Researcher: The target is a CENP-V/GFA domain-containing protein from Halieaceae: MSTGLTGSCQCGAITLTVAVPPLLTYACFCNSCQKRTGSAFSMGLIVPTEALEVAGELTSWSRQSDKGTTNTRYSCADCGNIIYGVDDSGMGLAKLQAGLLEDTSEVEPEVYLFARSKQPWVSLPHNARPFDTQPKDPMEMLAAAQAYREAQ

The starting nanobody, numbered sequentially along its chain, is: QVQLQESGGGLVQAGGSLRLSCAASGTVSIIIGAGWYRQAPGKERELVAGIFLKGGTQYADSVKGRFTISRDNAKNTVYLQMNSLKPEDTAVYYCAVLAITDTRKNRVWLYWGQGTQVTVSS

The predicted pose of the binder on its target:
Amino acid sequence: MSTGLTGSCQCGAITLTVAVPPLLTYACFCNSCQKRTGSAFSMGLIVPTEALEVAGELTSWSRQSDKGTTNTRYSCADCGNIIYGVDDSGMGLAKLQAGLLEDTSEVEPEVYLFARSKQPWVSLPHNARPFDTQPKDPMEMLAAAQAYREAQ
Amino acid sequence: QVQLQESGGGLVQAGGSLRLSCAASGTVSIIIGAGWYRQAPGKERELVAGIFLKGGTQYADSVKGRFTISRDNAKNTVYLQMNSLKPEDTAVYYCAVLAITDTRKNRVWLYWGQGTQVTVSS
Repeated sequence: MSTGLTGSCQCGAITLTVAVPPLLTYACFCNSCQKRTGSAFSMGLIVPTEALEVAGELTSWSRQSDKGTTNTRYSCADCGNIIYGVDDSGMGLAKLQAGLLEDTSEVEPEVYLFARSKQPWVSLPHNARPFDTQPKDPMEMLAAAQAYREAQ
Repeated sequence: QVQLQESGGGLVQAGGSLRLSCAASGTVSIIIGAGWYRQAPGKERELVAGIFLKGGTQYADSVKGRFTISRDNAKNTVYLQMNSLKPEDTAVYYCAVLAITDTRKNRVWLYWGQGTQVTVSS
């Protein structure tokens, strides 16, 4: 009940809910994320795709990642707001744009990716343990998120 | 806290079957997802099978068609049915559970079992 999340795109045509808390919240500083968002980093929530419900008309765009997987992102057909992304790795996980949530007051990155590309003016929390790029094993990301929470 | 009790491992001849169980106890409110990982000597730990809240499943290619993951939400238990076992399946099998707990309700936490040995003789 209190763990459910809701959100919408800028124009309101897309609405979404997530039935469970995110597995983790991340910030990614890679160059592709900077270009995609027009920002110093992308901030997202990892959620099970089956827990994410999205209503409204979406468009999609796909590209090959550096790991050789096909990454697909979905955007609002009306305003172009990026909503979420998935890949074809079979992990059943979606990357939801964190800024879409109706309440972002408690959103805080727990995992910091591609810190080698972070702009120098951005300061990380003292307890952050950033990755230069990203861990090979998704369980390392979950472990890092849990370590971050334990250090709070 | 959550504790995971794994059972069902052991020694079996090639072609045989085993059923692993992983029962979660303690402050578990809901299991969001669960899986079985394995690690053979000298090899990296690998995902064998995963199951998520609404029943979606994922399998390593090496076990598709032979292994089946399932869950019983009333018992907070996850199962791995392993059929047509091969010597290459020999490993320590670890249960991994993603859970929301009564004491840490706004986060999903990862818990690991202690591991159970599966040995498949030729």

Modeller: All structures and effects on binding here are computational predictions, not measurements.

Researcher: Is K54H/G55A/V108F/L110F predicted to gain or lose affinity against the starting design?

Modeller: It is predicted to lose a great deal. Originally, binder Lys54 hydrogen-bonds to target Glu50, while binder Val108 rests on target Pro21 and Leu23, and binder Leu110 on target Met139. The phenylalanines may crowd those surfaces, but the mutant has no reliable placement, so the cause stays open.

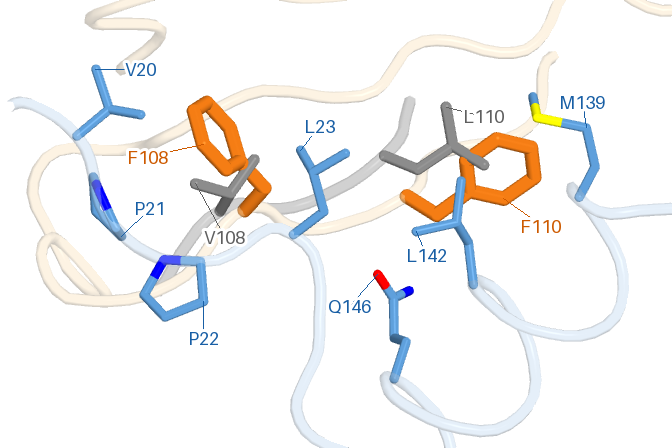
V108F and L110F near target Pro21, Leu23 and Met139, with old side chains gray, new ones orange and target residues blue. Only one of the repeated predictions is pictured each time, with dashes for its possible hydrogen bonds; a bond that most other predictions lack is treated as absent in the text.

Researcher: Would L53V/Q58N make a stronger or weaker binder in the model?

Modeller: Stronger, as modelled, and it becomes the current lead. In CDR2, Val53 keeps the backbone hydrogen bond to target Glu50, and Asn58 touches target Gly90 as well as Met91. Binder Phe52 gains target Pro48 and Gly92, and binder Leu47 gains target Met91. The shorter side chains may let the loop sit closer.

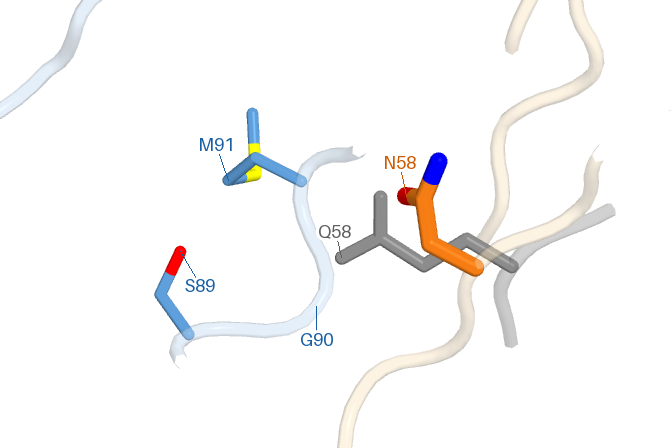
Q58N beside target Ser89, Gly90 and Met91.

Researcher: Is K54R/G55Q/G56R/R104P expected to make the binder stick better?

Modeller: No, predicted binding is far worse. Binder positions 54 and 56 lose their backbone hydrogen bonds to target Glu50, and binder Phe52 loses several contacts. Replacing two glycines may strain CDR2. In CDR3, Pro104 also gives up arginine's salt bridge to target Glu150.

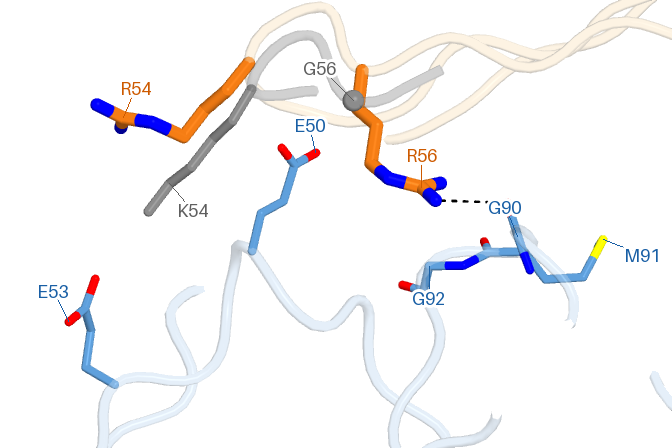
K54R and G56R near target Glu50, Glu53 and Gly92.

Researcher: Is L98H/T103G/K105G/R107K a stronger binder by prediction?

Modeller: No, it is predicted to be weaker, though the contacts hardly explain why. Binder His98 keeps target Leu23 and adds Leu142, and binder Lys107 preserves the salt bridge to target Glu110. A polar histidine may suit those leucines poorly, or the new glycines may loosen CDR3.

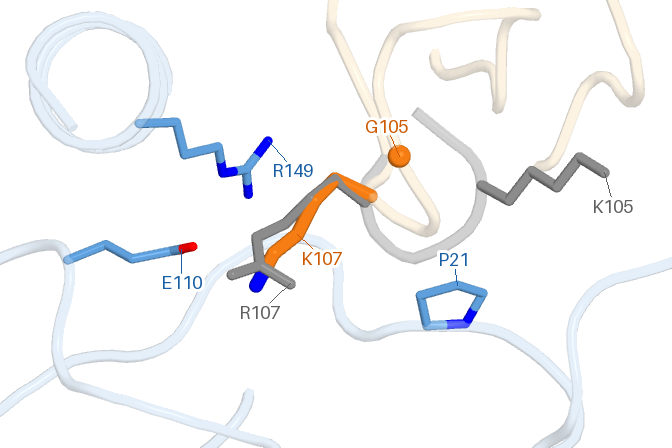
R107K and K105G near target Pro21, Glu110 and Arg149.

Researcher: How does L110M compare with the current lead in predicted affinity?

Modeller: It matches the lead closely in the prediction and is not kept. Like leucine, binder Met110 lies against target Met139 and Leu142, with a backbone hydrogen bond to Gln146. It adds target Ala143, but binder Trp112 loses target Met139. Either hydrophobic side chain seems to suit this helix.

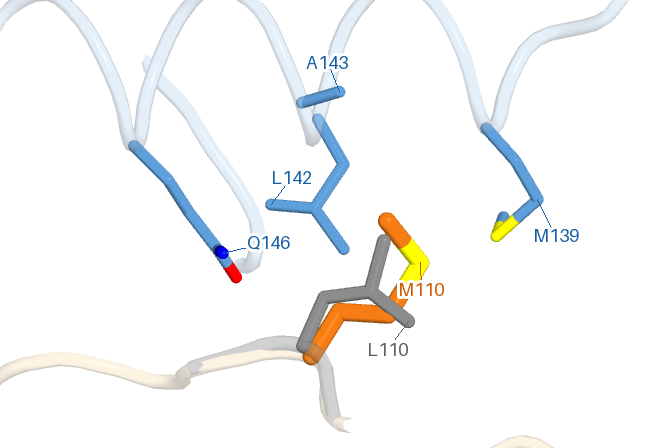
L110M against target Met139, Leu142, Ala143 and Gln146.

Researcher: I only want mutants with improved predicted binding. Does W109R qualify?

Modeller: It doesn't; computed binding goes down. Binder Trp109 spreads its ring across target Gln146, Arg149 and Glu150. Arginine keeps Gln146 and pairs with Glu150, but binder Arg104 loses its own bridge to that glutamate. In this pose, the substitution seems to sacrifice packing merely to relocate a salt bridge.

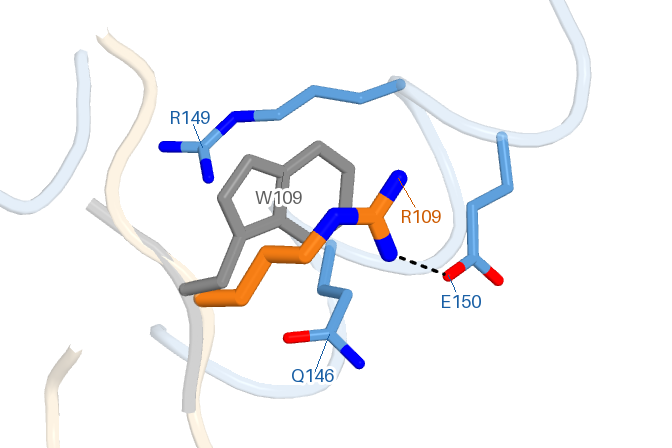
W109R beside target Gln146, Arg149 and Glu150.

Researcher: Does G55D gain or lose predicted affinity?

Modeller: Neither; modelled affinity is conserved, and the lead stands. Binder residue 55 only grazes target Glu50 as either glycine or aspartate, so the added charge probably has little to act on.

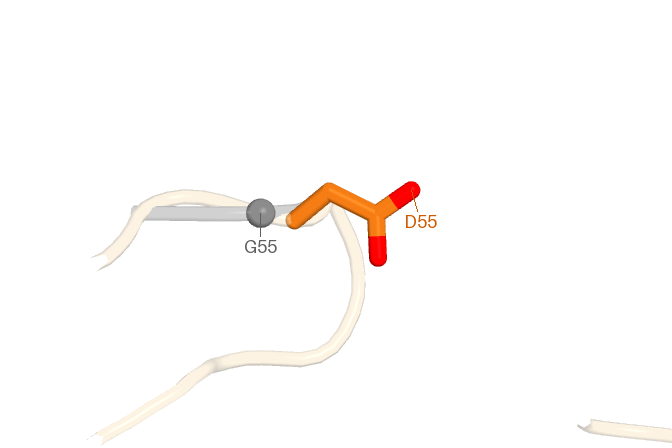
G55D, with no target residue close enough to draw.

Researcher: Would you expect D102R to bind more strongly or more weakly?

Modeller: More strongly, by prediction, so it becomes the current lead. Neither side chain at this CDR3 position touches the target consistently, so direct contacts don't explain it. Reversing the charge might complement the acidic target at a distance.

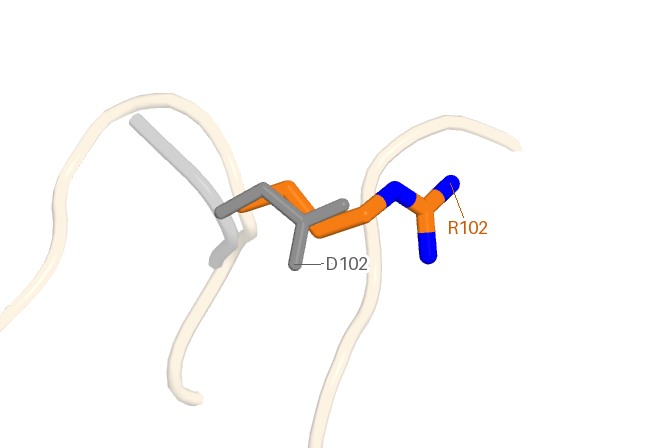
D102R, with no target residue within drawing range.

Researcher: Does I32Y/T103R/R104G/R107E improve binding in the model?

Modeller: No, it makes predicted binding worse. In CDR1, Tyr32 extends from target Val20 to Pro21, Leu23 and Pro48, hydrogen-bonding to the Pro21 backbone. However, binder Gly104 cannot bridge to target Glu150, and binder Glu107 puts a like charge beside target Glu110, formerly a salt-bridge partner. Those changes may outweigh the extra packing.

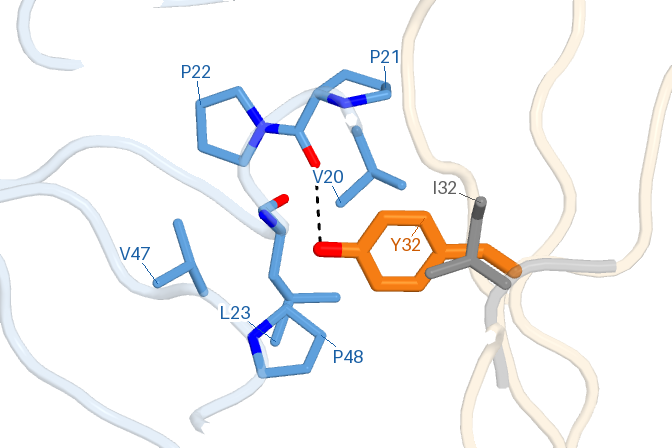
I32Y among target Val20, Pro21, Leu23 and Pro48.

Researcher: With Arg102 now in the binder, is W109R predicted to be stronger?

Modeller: No, it is predicted to be much weaker. Binder Arg109 bridges to target Glu150 but retains none of tryptophan's packing along that helix. Binder Leu98 also loses target Leu23, and the salt bridges from binder Glu44 and Lys54 to target Lys136 and Glu53 disappear. The ring appears to steady this pose.

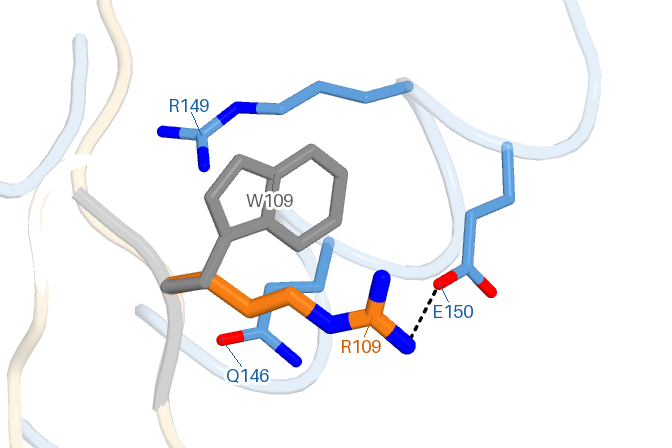
W109R in the Arg102 binder, near target Gln146, Arg149 and Glu150.

Researcher: How does K54G/L98F/R107E/W109R compare in computed affinity?

Modeller: It falls short of the current lead in the prediction. The pose shifts: binder Gly54 leaves target Glu50 for a backbone-to-backbone hydrogen bond with Met91, and binder Phe98 trades target Leu23 for Met139. Binder positions 107 and 109 lose the target Glu110 bridge and the helix packing, respectively, which the new contacts apparently cannot offset.

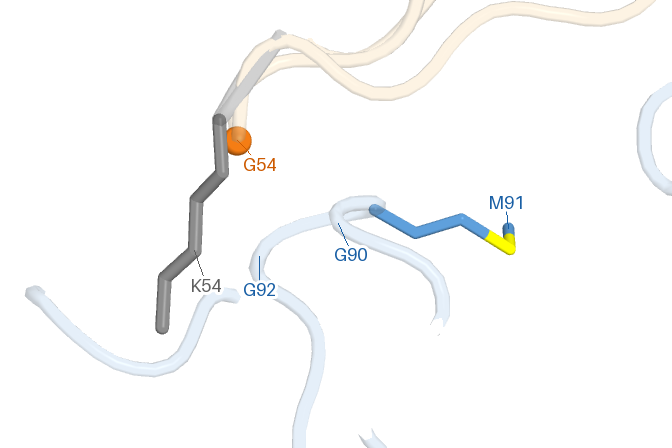
K54G near target Gly90, Met91 and Gly92, with the old binder laid onto the new pose.

Researcher: Does G33Y/I100L qualify as a predicted improvement?

Modeller: It doesn't; modelled binding is flat, so the lead is unchanged. Binder Tyr33, like glycine, finds no lasting contact, and binder Leu100 covers target Pro21 as isoleucine does. Binder Lys54 loses its bridge to target Glu53 at little apparent cost.

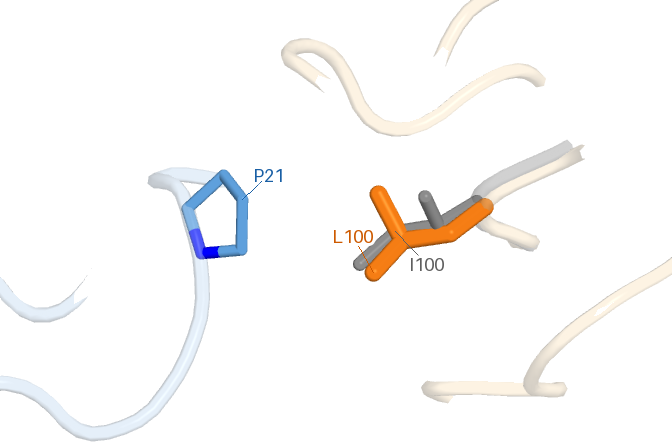
I100L beside target Pro21.

Researcher: Is G33Y/I100L/T101V/N106L expected to gain or lose affinity?

Modeller: It gains predicted affinity, and all four substitutions enter the current lead. Comparison with the previous mutant points to T101V, N106L or both. Binder Val101 has no stable contact, whereas binder Leu106 rests against target Thr3, where asparagine only brushed target Pro21. That added nonpolar packing is a plausible reason.

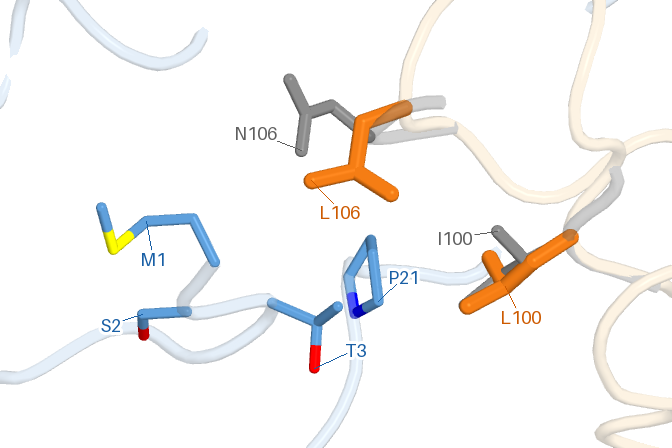
N106L and I100L near target Thr3 and Pro21.

Researcher: Would F52T/K54Y/L98V/R107Y be stronger or weaker as modelled?

Modeller: Far weaker, in the prediction. Binder Phe52 sits against target Pro48, Glu50, Gly92 and Leu93, a surface that threonine is probably too small to cover. Binder positions 53 and 54 lose their backbone bonds to target Glu50, binder Val98 loses target Leu23, and binder Tyr107 cannot form the salt bridge to target Glu110.

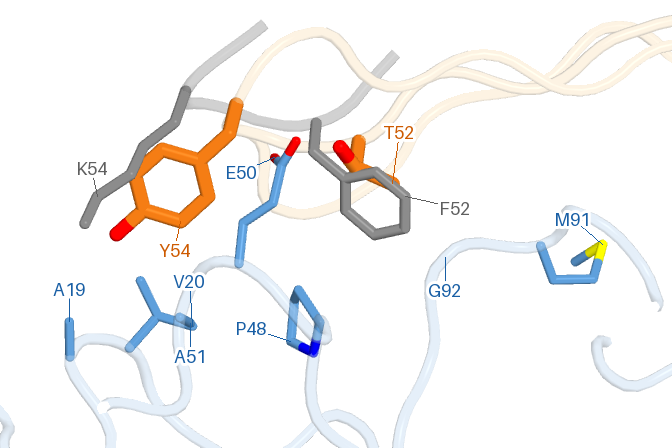
F52T and K54Y near target Pro48, Glu50, Ala51 and Gly92.

Researcher: Should N58E/R107E stick better, according to the predictions?

Modeller: No, computed binding is far worse, and no trustworthy pose emerges. In the lead, binder Asn58 hydrogen-bonds to the backbone of target Met91, and binder Arg107 pairs with target Glu110. Glutamates could disrupt both, though that is only inference.

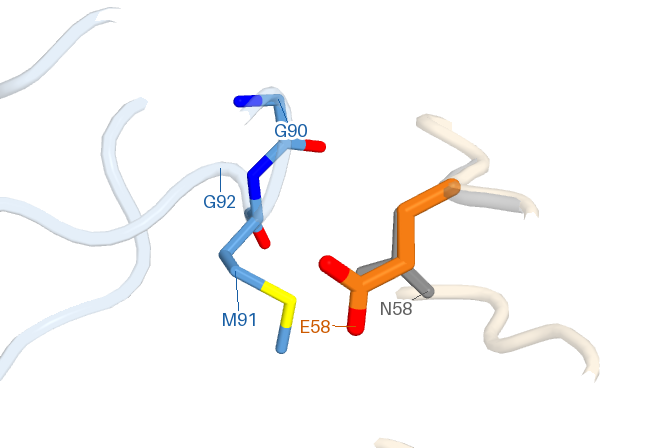
N58E near target Gly90, Met91 and Gly92, with the mutant laid onto the earlier design's pose.

Researcher: Is G55S/N58S/L98I/L110P predicted to be a stronger binder?

Modeller: No, weaker by prediction. The pose shifts, bringing binder Tyr33 and Ile98 onto target Pro138 and Met139, but binder Ser58 loses target Met91. Binder Pro110 loses target Met139 and the backbone bond to Gln146, which fits proline's lack of an amide hydrogen.

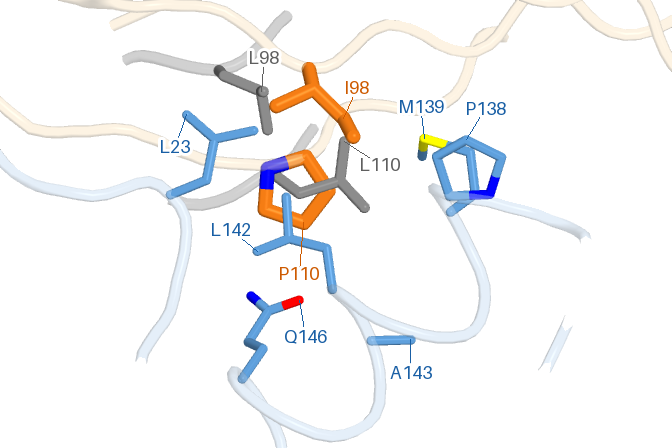
L110P and L98I near target Leu23, Met139, Leu142 and Gln146.

Researcher: How does I30R/I32Y/K54G/W109R compare in predicted affinity?

Modeller: It outperforms the current lead in the model and replaces it. The pose shifts. Binder Arg30 forms a salt bridge with target Glu50, where isoleucine had no steady contact, and binder Gly54 leaves that glutamate to bond with the backbone of target Met91. Binder Tyr32 moves from target Val20 to Leu23 and Pro48, binder Tyr33 gains target Pro138 and Leu142, and binder Tyr37 hydrogen-bonds to target Asp137. Binder Arg109 only skims the target.

I32Y, K54G and W109R each appear in earlier mutants with weaker predictions, so the combination probably matters. This arrangement seems less reliant on binder position 109, and I30R is never tested alone.

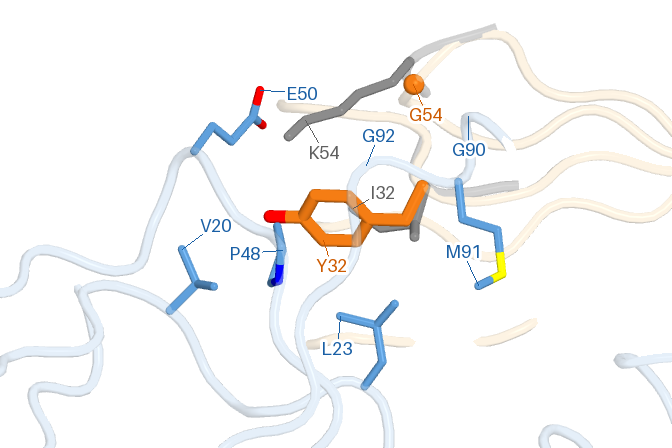
I32Y and K54G near target Leu23, Pro48 and Met91, with the old binder laid onto the new pose.

Researcher: Does Y33N/G55S qualify as an improvement in computed binding?

Modeller: It doesn't; predicted binding goes down. Binder Tyr33 spans target Pro138, Met139 and Leu142, while asparagine reaches only Leu142. Binder Ser55 keeps glycine's backbone bond to target Gly90, so the lost ring is the likelier cause, although the substitutions are not separated.

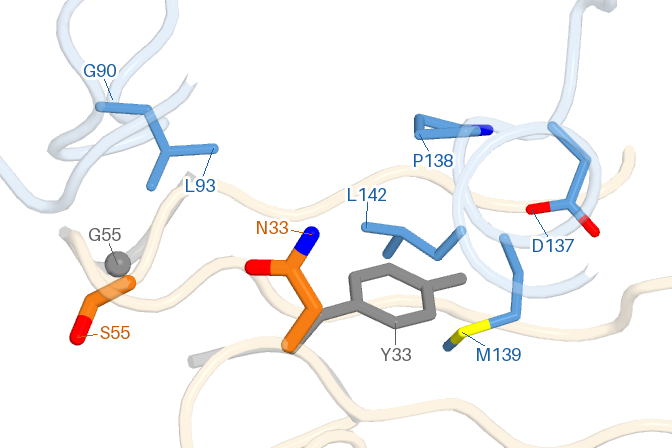
Y33N and G55S near target Gly90, Pro138, Met139 and Leu142.

Researcher: Which design is best overall?

Modeller: The lead carrying L53V/Q58N, D102R, G33Y/I100L/T101V/N106L and I30R/I32Y/K54G/W109R. Its interface is confidently modelled, and it is predicted to bind far better than the start: QVQLQESGGGLVQAGGSLRLSCAASGTVSRIYYAGWYRQAPGKERELVAGIFVGGGTNYADSVKGRFTISRDNAKNTVYLQMNSLKPEDTAVYYCAVLALVRTRKLRVRLYWGQGTQVTVSS

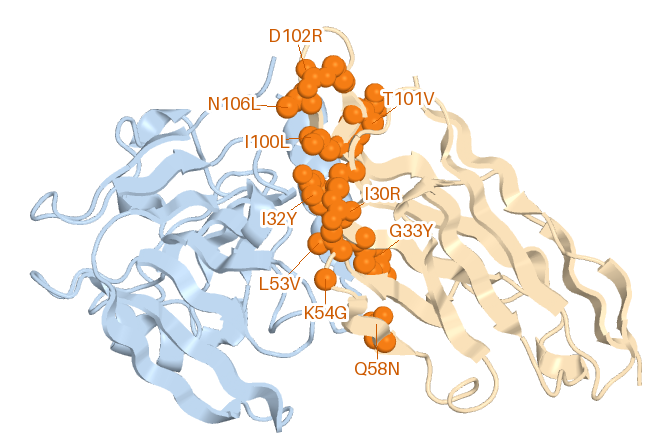
The whole final complex, target pale blue and binder pale orange, with side chains that differ from the start as orange spheres.

Researcher: What does this target want from a binder?

Modeller: The predictions favor hydrophobic coverage of two surfaces. Target Val20, Pro21, Leu23 and Pro48 take an aromatic ring at binder position 32 and aliphatic side chains at 98, 100, 106 and 108. The target helix around Pro138, Met139 and Leu142 takes binder Tyr33, Tyr37, Phe52 and Trp112, along with Leu98 and Leu110. Methionine also serves at binder position 110 in the earlier pose.

Polar contacts surround that core. Binder glycines 54 to 56 bond to the backbone of target Gly90 and Met91, and binder Arg30 pairs with target Glu50. Binder Tyr37 bonds to target Asp137, and the backbone of binder Leu110 to target Gln146. Arginine is also favored at binder position 102, without a clear contact.

The predictions disfavor mutants that shrink binder Phe52 or Tyr33, or put proline at 110 or glutamate at 107, though each of these comes with other substitutions. They also argue against replacing binder Trp109 with arginine while the pose depends on its ring.